Target: 5-hydroxyisourate hydrolase, from the Terrabacteria group.

Target sequence: MKRGLSTHVLDTAAGLPARDVRIELYRLHEEKGAVLASSGLTDSDGRVKGALLAGDDLHPGRYEIRFYIGEYFRNASHTRFMPTIWEVIPVRFAVEEDGGHYHIPLLASPGSYTTYRGS

Starting binder: DKELEKYLAELFKKFGLDDFNSSEFISELRYFMENGITEARMVFWYKGKIYEITYDGDNVELEEQ

Modelled complex:
């Protein structure tokens, strides 16, 4: 598998991929602060087509994915009237020089979420 | 691993969460162990509080936020 950074968003309330979730990826620099490195919307499979960041662009460092999941739950027919405390779920992680591919999915419902480093 | 499942149940009891349905988190932990996942974080809201479960491949910890 090519080196890169990818994600997958699942709506665990529906048991389905979460479509049209806005995602932003920031690289966290000590002096520059958070700098937008990539953005996109999830497709019907809950994925951003290709990778969030391709291998040559995935430098070692600190990163943060921001999942705009609150917008999603407010618009989804099965959860639009359910209370949710989520607006934006931030996931910070470190990328190593020889760490390979980073797959960071989000499994979310109005009341819970799980994130992990997949393969 | 039955040891991690038992430990999680004890952690929930320690925080007064023994009436919380933890079956989803147990299923997620089993999936992580079976698939070699060593970095996971599970966050949930219950009775006005936010809790975080962290899993590092060996240990499970529960913290109220």
């Amino acid at each position: 598998m090519k080196r890169g950074l990818s994600t997958h968003v699942l709506d665990t309330a529906a048991g389905l991929p979460a479509r049209d979730v806005r995602i932003e990826l920031y690289r966290l620099h000590e002096e520059k602060g958070a700098v937008l490195a990539s953005s996109g919307l999830t497709d019907s499979d809950g994925r951003v087509k290709g990778a969030l960041l391709a291998g040559d662009d995935l430098h070692p460092g600190r990163y943060e994915i921001r999942f705009y999941i609150g917008e999603y739950f407010r618009n989804a027919s099965h959860t639009r009237f359910m209370p949710t405390i989520w607006e934006v779920i931030p996931v910070r992680f470190a990328v190593e020089e020889d760490g390979g591919h980073y797959h960071i999915p989000l499994l979310a419902s109005p009341g819970s979420y799980t994130t992990y480093r997949g393969s | 691993d039955k040891e991690l499942e038992k430990y999680l149940a004890e952690l929930f009891k320690k925080f007064g969460l023994d009436d919380f349905n933890s079956s989803e988190f147990i299923s997620e932990l089993r999936y992580f162990m079976e698939n070699g996942i060593t970095e996971a974080r599970m966050v949930f809201w219950y009775k006005g509080k936010i809790y975080e479960i962290t899993y590092d491949g060996d240990n499970v910890e529960l913290e109220e936020q």

No binding was measured for anything described here; every structure and every outcome is a computed prediction.

## Step 1: Ala9Leu and Arg41Gln

Ala9Leu, in the binder's first helix, and Arg41Gln, on its first strand, were tried together, and the pair is predicted to bind far more weakly. The starting design remained the parent. Ala9 had made no steady contact with the target. Arg41 had lain against the target's Thr115 and shared a backbone-to-backbone hydrogen bond with it. With both replacements, the model gave no trustworthy placement of the binder. Losing arginine's charge and length may have mattered, but the pair cannot show which replacement did the harm.

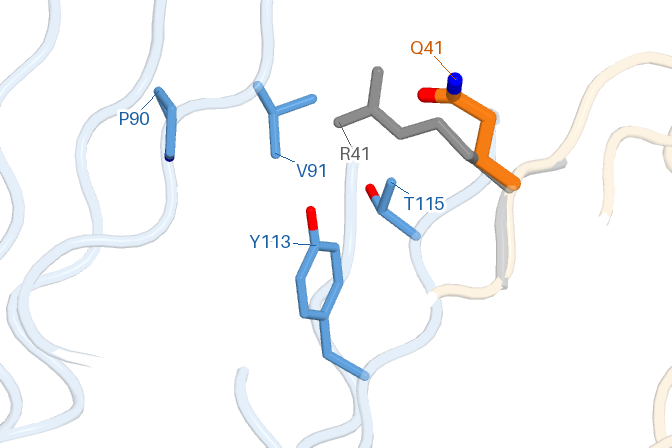
Close-up of Arg41Gln, the old side chain in gray, the new one in orange and the target's Pro90, Val91, Tyr113 and Thr115 in blue, with the variant laid onto the parent's pose. Dashes in these pictures mark polar contacts in a single prediction; the description keeps to bonds found in a majority of the models.

## Step 2: Met42Val and Phe44Leu

These two replacements on the first strand were made together, and predicted binding is improved, so the double variant became the parent. Val42 kept Met42's contact with the target's Thr114. Leu44 touched the target's Ser112 and Gly111 only lightly, where Phe44 had rested firmly on Ser112. The gain appeared next door: the binder's Trp45, previously against the target's Ile85, now also reached Pro83, Trp86 and Gly111. Both new side chains are smaller, which perhaps gave Trp45 more freedom to settle. The two effects were not separated.

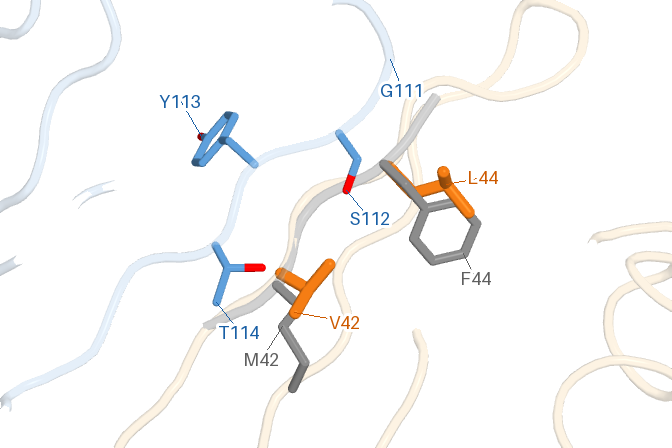
Close-up of Met42Val and Phe44Leu, with the target's Gly111, Ser112, Tyr113 and Thr114.

## Step 3: Met33Gln and Trp45Tyr

With Met33Gln in the second helix and Trp45Tyr on the first strand, the binder is expected to be weaker than the parent, which was kept. Residue 33 had no steady contact with the target before or after. Trp45 had covered the target's Pro83, Thr84, Ile85, Trp86 and Gly111; Tyr45 kept only Ile85, along with the backbone hydrogen bond to Gly111. Tyrosine's smaller ring probably covers less of this patch, though Met33Gln could have contributed.

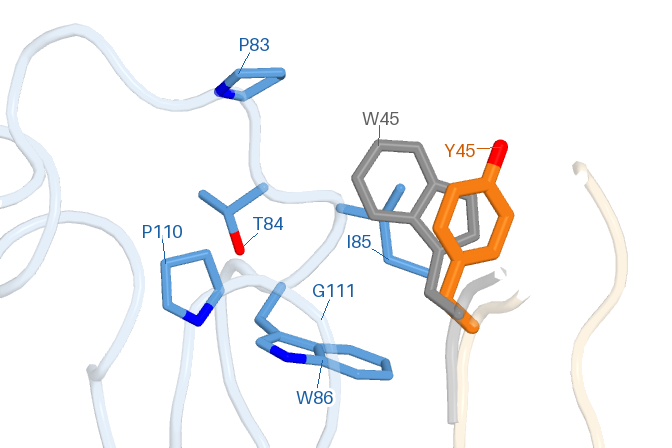
Close-up of Trp45Tyr, with the target's Pro83, Thr84, Ile85, Trp86, Pro110 and Gly111.

## Step 4: Tyr31Trp

Made alone in the second helix, Tyr31Trp is predicted to bind far more weakly, and the parent stood. Tyr31 had rested on the target's Tyr116. In the new model the binder had moved, and Trp31 lay instead against the target's Ser6 and Arg47. Tryptophan is bulkier than tyrosine and may not fit the original spot, so that the whole binder was displaced.

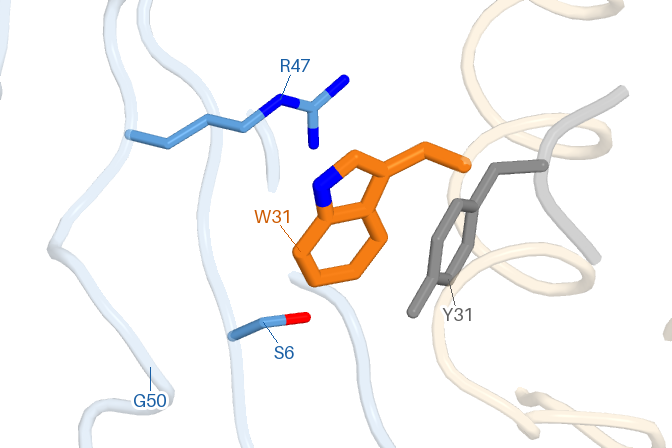
Close-up of Tyr31Trp, with the target's Ser6, Arg47 and Gly50 and the old binder laid onto the new pose.

## Step 5: Ile37Leu and Glu39Val

Both replacements fell in the loop leading into the first strand, and together they leave predicted binding greatly reduced. The parent was unchanged. Ile37 had sat against the target's Tyr116, while Glu39 had paired with the target's Arg117 through backbone atoms alone. Neither contact could be traced in the variant, whose placement was unreliable. Glu39Val removes a charge and Ile37Leu changes only the shape of a greasy side chain, but the contacts do not say which was responsible.

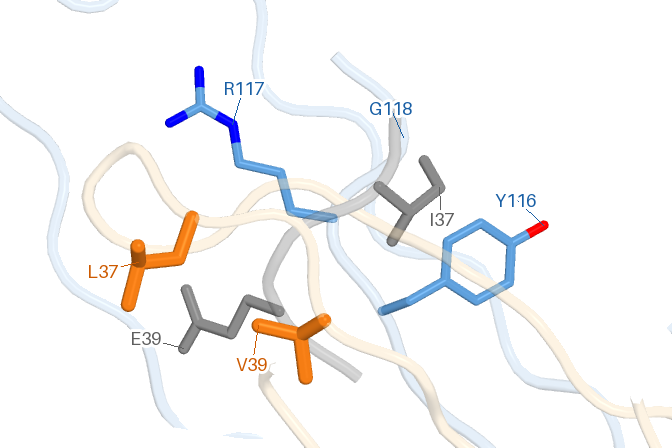
Close-up of Ile37Leu and Glu39Val, with the target's Tyr116, Arg117 and Gly118 and the variant laid onto the parent's pose.

## Step 6: Glu28Asp

For this single replacement in the second helix, predicted binding is essentially unchanged, and the parent was retained. Glu28 had hydrogen-bonded to the target's Thr114 and lain against it. Asp28 made only glancing contact with Thr114 and Leu107, and the binder's Trp45 lost its contact with the target's Gly111. Aspartate carries the same charge on a shorter side chain, which likely explains the weaker reach; why this cost so little is not clear from the contacts.

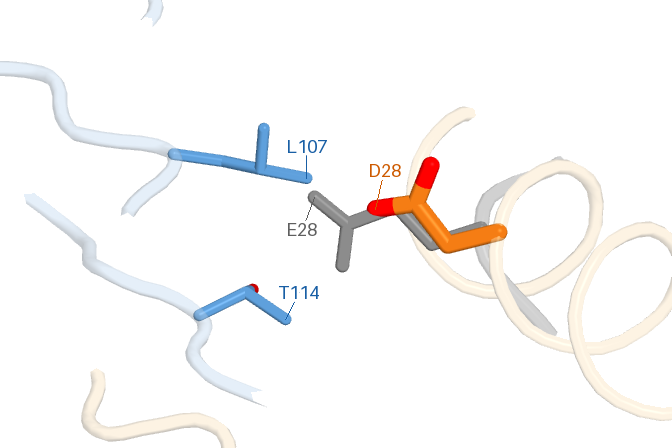
Close-up of Glu28Asp, with the target's Leu107 and Thr114.

## Step 7: Ala40Glu and Val42Tyr

Ala40Glu and Val42Tyr, both on the first strand, together give a binder expected to be much weaker, so the parent held its place. Ala40 had brushed the target's Thr115 and Tyr116, and Val42 had sat on Thr114. No dependable pose remained with the replacements in place. Both put larger, more polar side chains where small ones had fitted, a plausible cause, though the pair leaves their shares unknown.

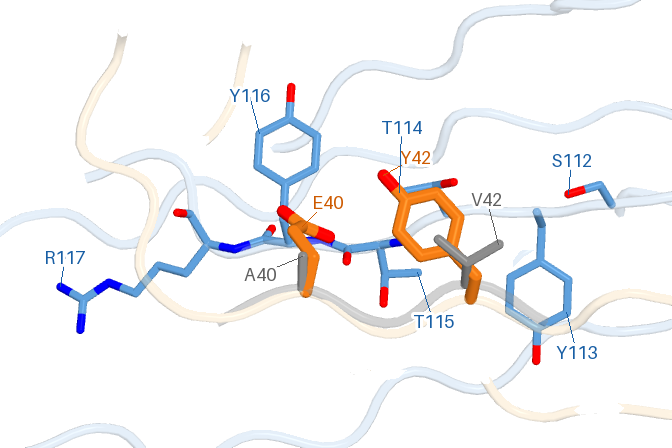
Close-up of Val42Tyr and Ala40Glu, with the target's Ser112, Tyr113, Thr114, Thr115, Tyr116 and Arg117 and the variant laid onto the parent's pose.

## Step 8: Arg41Leu and Val42Phe

Here two neighbors on the first strand were replaced, and the variant is predicted to bind about as tightly as the parent, which was not displaced. Leu41 kept the backbone pairing with the target's Thr115 and gained side-chain contact with it. Phe42 turned up against the target's Ser112 rather than Thr114. Greasy side chains thus seem tolerable at both positions, at least as a pair. It also suggests that an aromatic ring at 42 was not by itself the trouble in step 7.

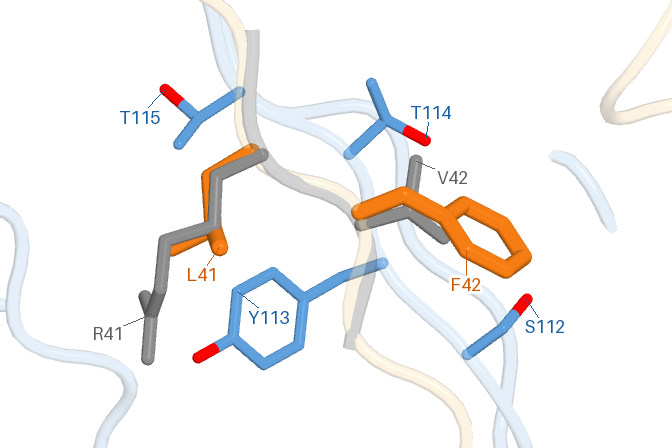
Close-up of Arg41Leu and Val42Phe, with the target's Ser112, Tyr113, Thr114 and Thr115.

## Step 9: Glu24Tyr and Ile37Leu

Glu24Tyr in the second helix, combined with Ile37Leu in the loop, is predicted to bind far more weakly; the parent carried on. Glu24 had only grazed the target's Thr12, whereas Ile37 had rested on Tyr116. The variant yielded no pose worth trusting. This was Ile37Leu's second appearance in a much weaker pair, which makes it suspect, but each time it had a partner that could share the blame.

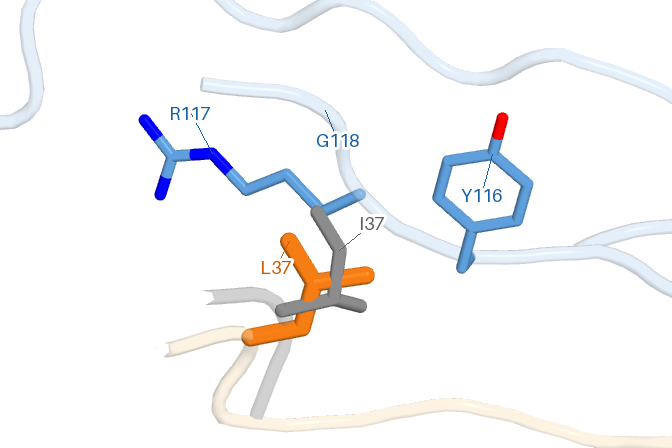
Close-up of Ile37Leu, with the target's Tyr116, Arg117 and Gly118.

## Step 10: Glu39Thr and Leu44Tyr

With Glu39Thr in the loop and Leu44Tyr on the first strand, predicted binding is sharply reduced, and the parent was kept. Glu39 had held the target's Arg117 by backbone pairing, and Leu44 had lightly touched Gly111 and Ser112. The model could not place the variant with confidence. Tyrosine is much larger than leucine and may crowd position 44, but Glu39Thr is an equally open explanation.

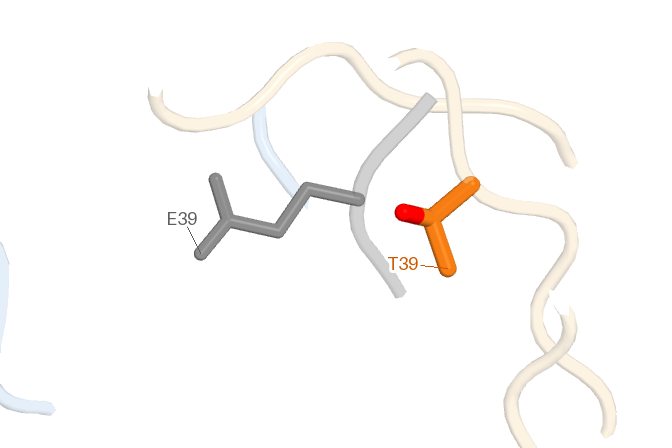
Close-up of Glu39Thr, with the variant laid onto the parent's pose and no target residue close enough to be drawn.

## Step 11: Glu39Asp and Trp45Tyr

This pair, one replacement in the loop and one on the first strand, is expected to be a much weaker binder than the parent, which stayed in use. The parent's Glu39 pairing with the target's Arg117 and Trp45's broad contact around Ile85 and Trp86 could not be confirmed in the variant, for want of a credible pose. The drop was larger than in step 3, where Trp45Tyr had a different partner. Glu39Asp may therefore have added to the harm, even though it preserves the charge.

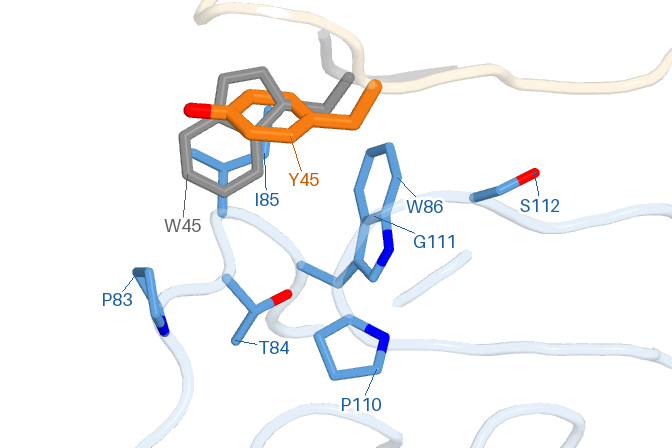
Close-up of Trp45Tyr, with the target's Pro83, Thr84, Ile85, Trp86, Pro110, Gly111 and Ser112 and the variant laid onto the parent's pose.

## Step 12: Trp45Asp

Replaced alone, Trp45Asp is predicted to bind far more weakly, leaving the parent in place. The large aromatic side chain had covered the target's Pro83, Thr84, Ile85, Trp86 and Gly111; with aspartate there, no reliable pose was found. A small, charged side chain is a poor substitute for an aromatic one against a patch containing proline, isoleucine and tryptophan, which is the likely reason.

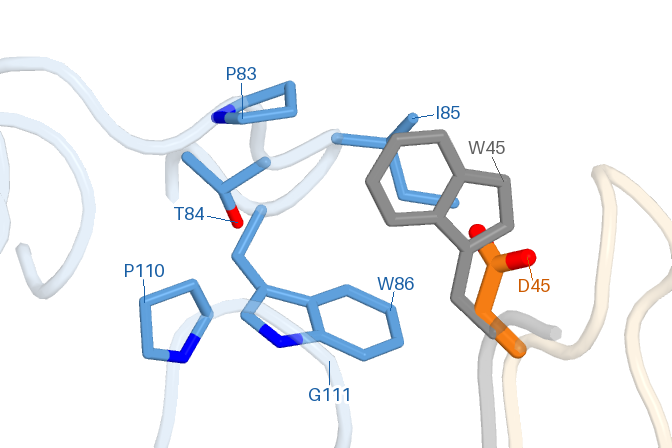
Close-up of Trp45Asp, with the target's Pro83, Thr84, Ile85, Trp86, Pro110 and Gly111 and the variant laid onto the parent's pose.

## Step 13: Phe32Ala and Leu44Val

Phe32Ala in the second helix and Leu44Val on the first strand together leave predicted binding much reduced, and the parent survived. Phe32 had rested on the target's Thr114 and Tyr116; Ala32 reached neither steadily. Val44, by contrast, sat more firmly on Ser112 than Leu44 had. Elsewhere, the binder's Tyr31 lost Tyr116, Trp45 lost Gly111, and Glu28 exchanged Thr114 for Leu107. Loss of the large aromatic side chain at 32 is the likelier cause, though the pair does not prove it.

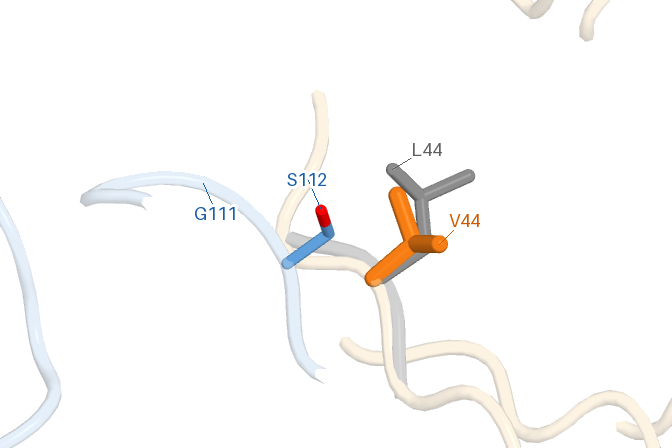
Close-up of Leu44Val, with the target's Gly111 and Ser112.

## Step 14: Trp45Tyr

Tested by itself, Trp45Tyr is expected to be a weaker binder, so the parent was not replaced. Tyr45 still lay against the target's Ile85, Trp86 and Gly111 and kept the backbone pairing with Gly111, but Trp45's contacts with Pro83 and Thr84 were gone. The smaller ring probably accounts for this. Step 3 therefore needed no harm from Met33Gln, and the steeper fall in step 11 points more firmly at Glu39Asp.

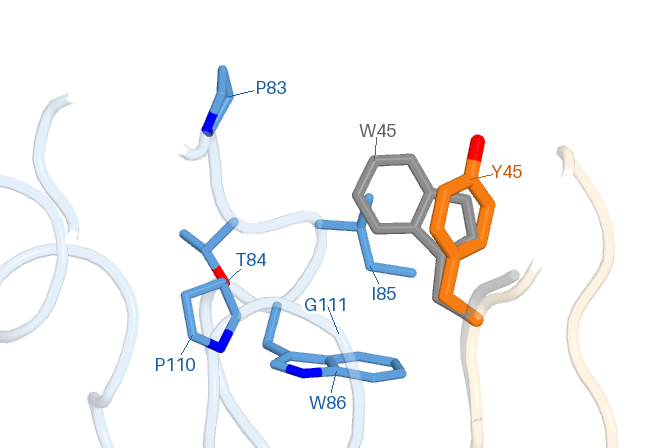
Close-up of Trp45Tyr, with the target's Pro83, Thr84, Ile85, Trp86, Pro110 and Gly111.

## Step 15: Arg41Glu

This single replacement on the first strand is predicted to bind far more weakly, and the parent was held over. Arg41 had paired with the target's Thr115 through its backbone; with Glu41 the pose could not be trusted. Since the backbone is common to both residues, the reversed charge is the probable culprit. Step 8 had shown that a neutral, greasy leucine could be accepted here, at least beside Phe42.

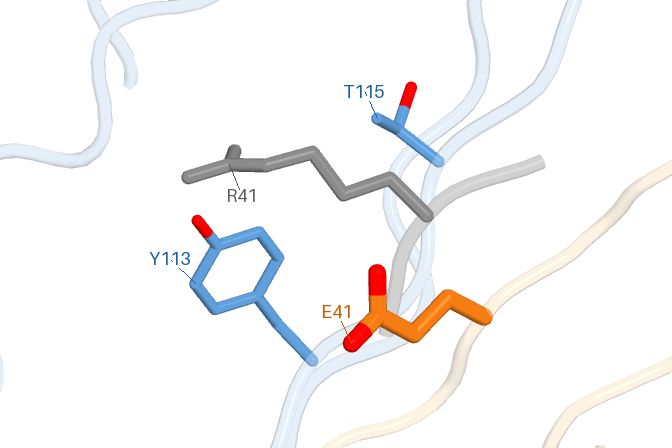
Close-up of Arg41Glu, with the target's Tyr113 and Thr115.

## Step 16: Glu39Gln and Arg41Val

Glu39Gln and Arg41Val, on either side of Ala40, together make for much weaker predicted binding; the parent remained. The two original residues had paired by backbone with the target's Arg117 and Thr115, and neither link could be confirmed afterward. Glutamine is close to glutamate in size but lacks its charge, and valine is shorter than arginine and uncharged. The contacts cannot say which change mattered.

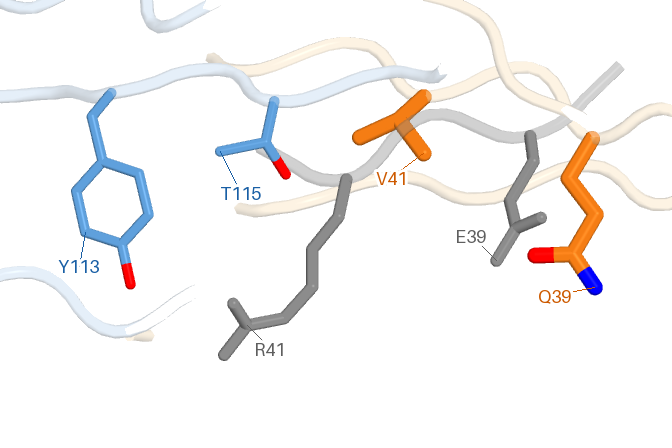
Close-up of Arg41Val and Glu39Gln, with the target's Tyr113 and Thr115 and the variant laid onto the parent's pose.

## Step 17: Phe32Asn and Ile50Val

With Phe32Asn in the second helix and Ile50Val on the second strand, the binder is expected to be far weaker, and the parent was kept. Phe32 had covered the target's Thr114 and Tyr116, and Ile50 had touched Ile85. No convincing pose emerged. Ile50Val is a mild trim, whereas Phe32Asn swaps a greasy ring for a small polar group, so the latter is the stronger suspect, in keeping with step 13.

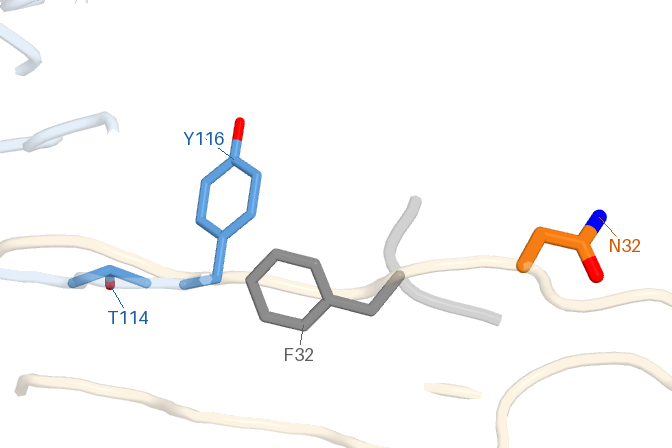
Close-up of Phe32Asn, with the target's Thr114 and Tyr116 and the variant laid onto the parent's pose.

## Step 18: Phe20Glu and Trp45Tyr

Phe20Glu in the second helix, joined with Trp45Tyr, is predicted to bind more tightly, and this pair became the new parent. Tyr45 rested on the target's Ile85 and Trp86 and kept its backbone pairing with Gly111. Trp45Tyr alone had been unfavorable in step 14, so the improvement depends on Phe20Glu. Yet residue 20 had no steady contact with the target in either form, and the contacts do not explain its benefit.

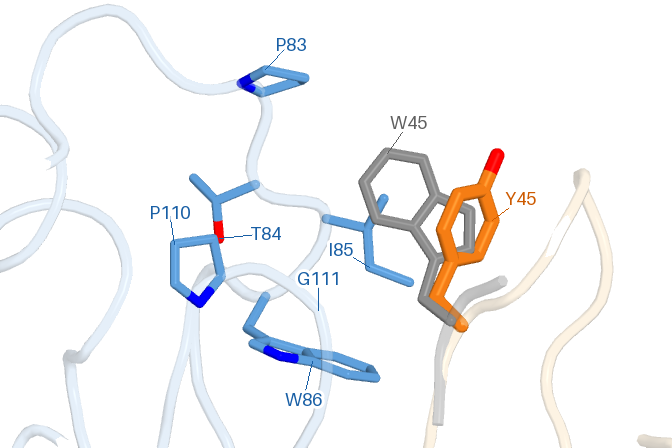
Close-up of Trp45Tyr, with the target's Pro83, Thr84, Ile85, Trp86, Pro110 and Gly111.

## Step 19: Glu28Gln

For Glu28Gln, made alone in the second helix, predicted binding is improved, and the variant became the parent. Gln28 kept both the hydrogen bond to the target's Thr114 and the contact with it. Nearby, the side chain of the binder's Arg41 now hydrogen-bonded to the backbone of the target's Pro90, and the backbone of Val43 bonded to Ser112, while Ile50 lost Ile85. An uncharged side chain of similar size may simply suit this spot better than glutamate.

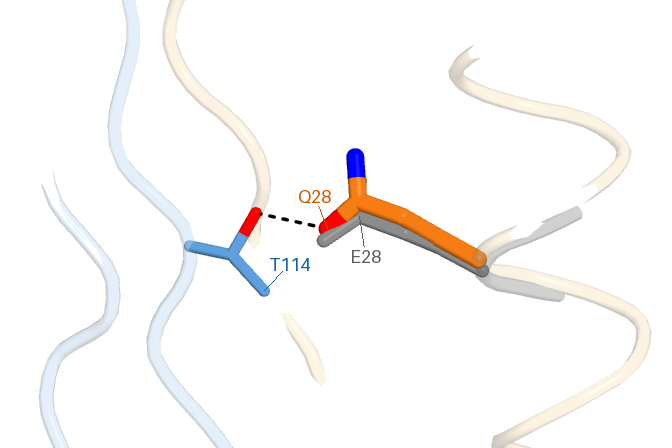
Close-up of Glu28Gln, with the target's Thr114.

## The best design

The best design overall was the one reached in step 19, carrying Phe20Glu, Glu28Gln, Met42Val, Phe44Leu and Trp45Tyr. It is predicted to bind far more tightly than the starting design, through an interface modelled with confidence.

Final binder: DKELEKYLAELFKKFGLDDENSSEFISQLRYFMENGITEARVVLYYKGKIYEITYDGDNVELEEQ

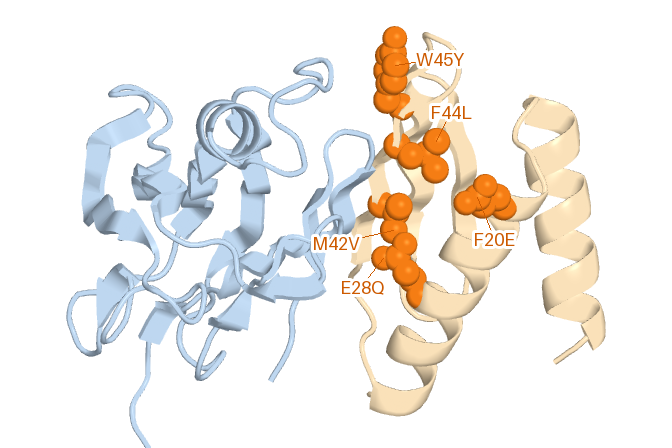
The whole final complex, with the target in pale blue, the binder in pale orange and the side chains that differ from the start as orange spheres.

## What this target wants from a binder

The predictions favor a binder whose first strand pairs by backbone with the target's 111–117 stretch, while its second helix covers Thr114 and Tyr116. Along that strand, position 45 calls for an aromatic side chain against Ile85 and Trp86. Tryptophan was better than tyrosine when only that residue changed, yet tyrosine served well alongside Glu20; aspartate was strongly unfavorable. Position 42 accepts valine and, beside Leu41, phenylalanine. Leucine works at 44, while tyrosine there remains doubtful because it was tried only with Glu39Thr.

At 41, arginine is the safest choice and glutamate the clearest one to avoid; leucine was tolerated in a pair. In the helix, position 28 favors glutamine, which reaches Thr114 without a charge. Tyrosine at 31 should not be enlarged to tryptophan, and phenylalanine at 32 appears to need its greasy bulk, although both of its replacements were tested in pairs.

The loop deserves caution. Every pair that altered Glu39 was predicted to be much weaker, as was every pair containing Ile37Leu, but neither position was tested alone. Finally, Phe20Glu shows that a residue without steady target contact can still matter to predicted binding, even when the interface offers no reason.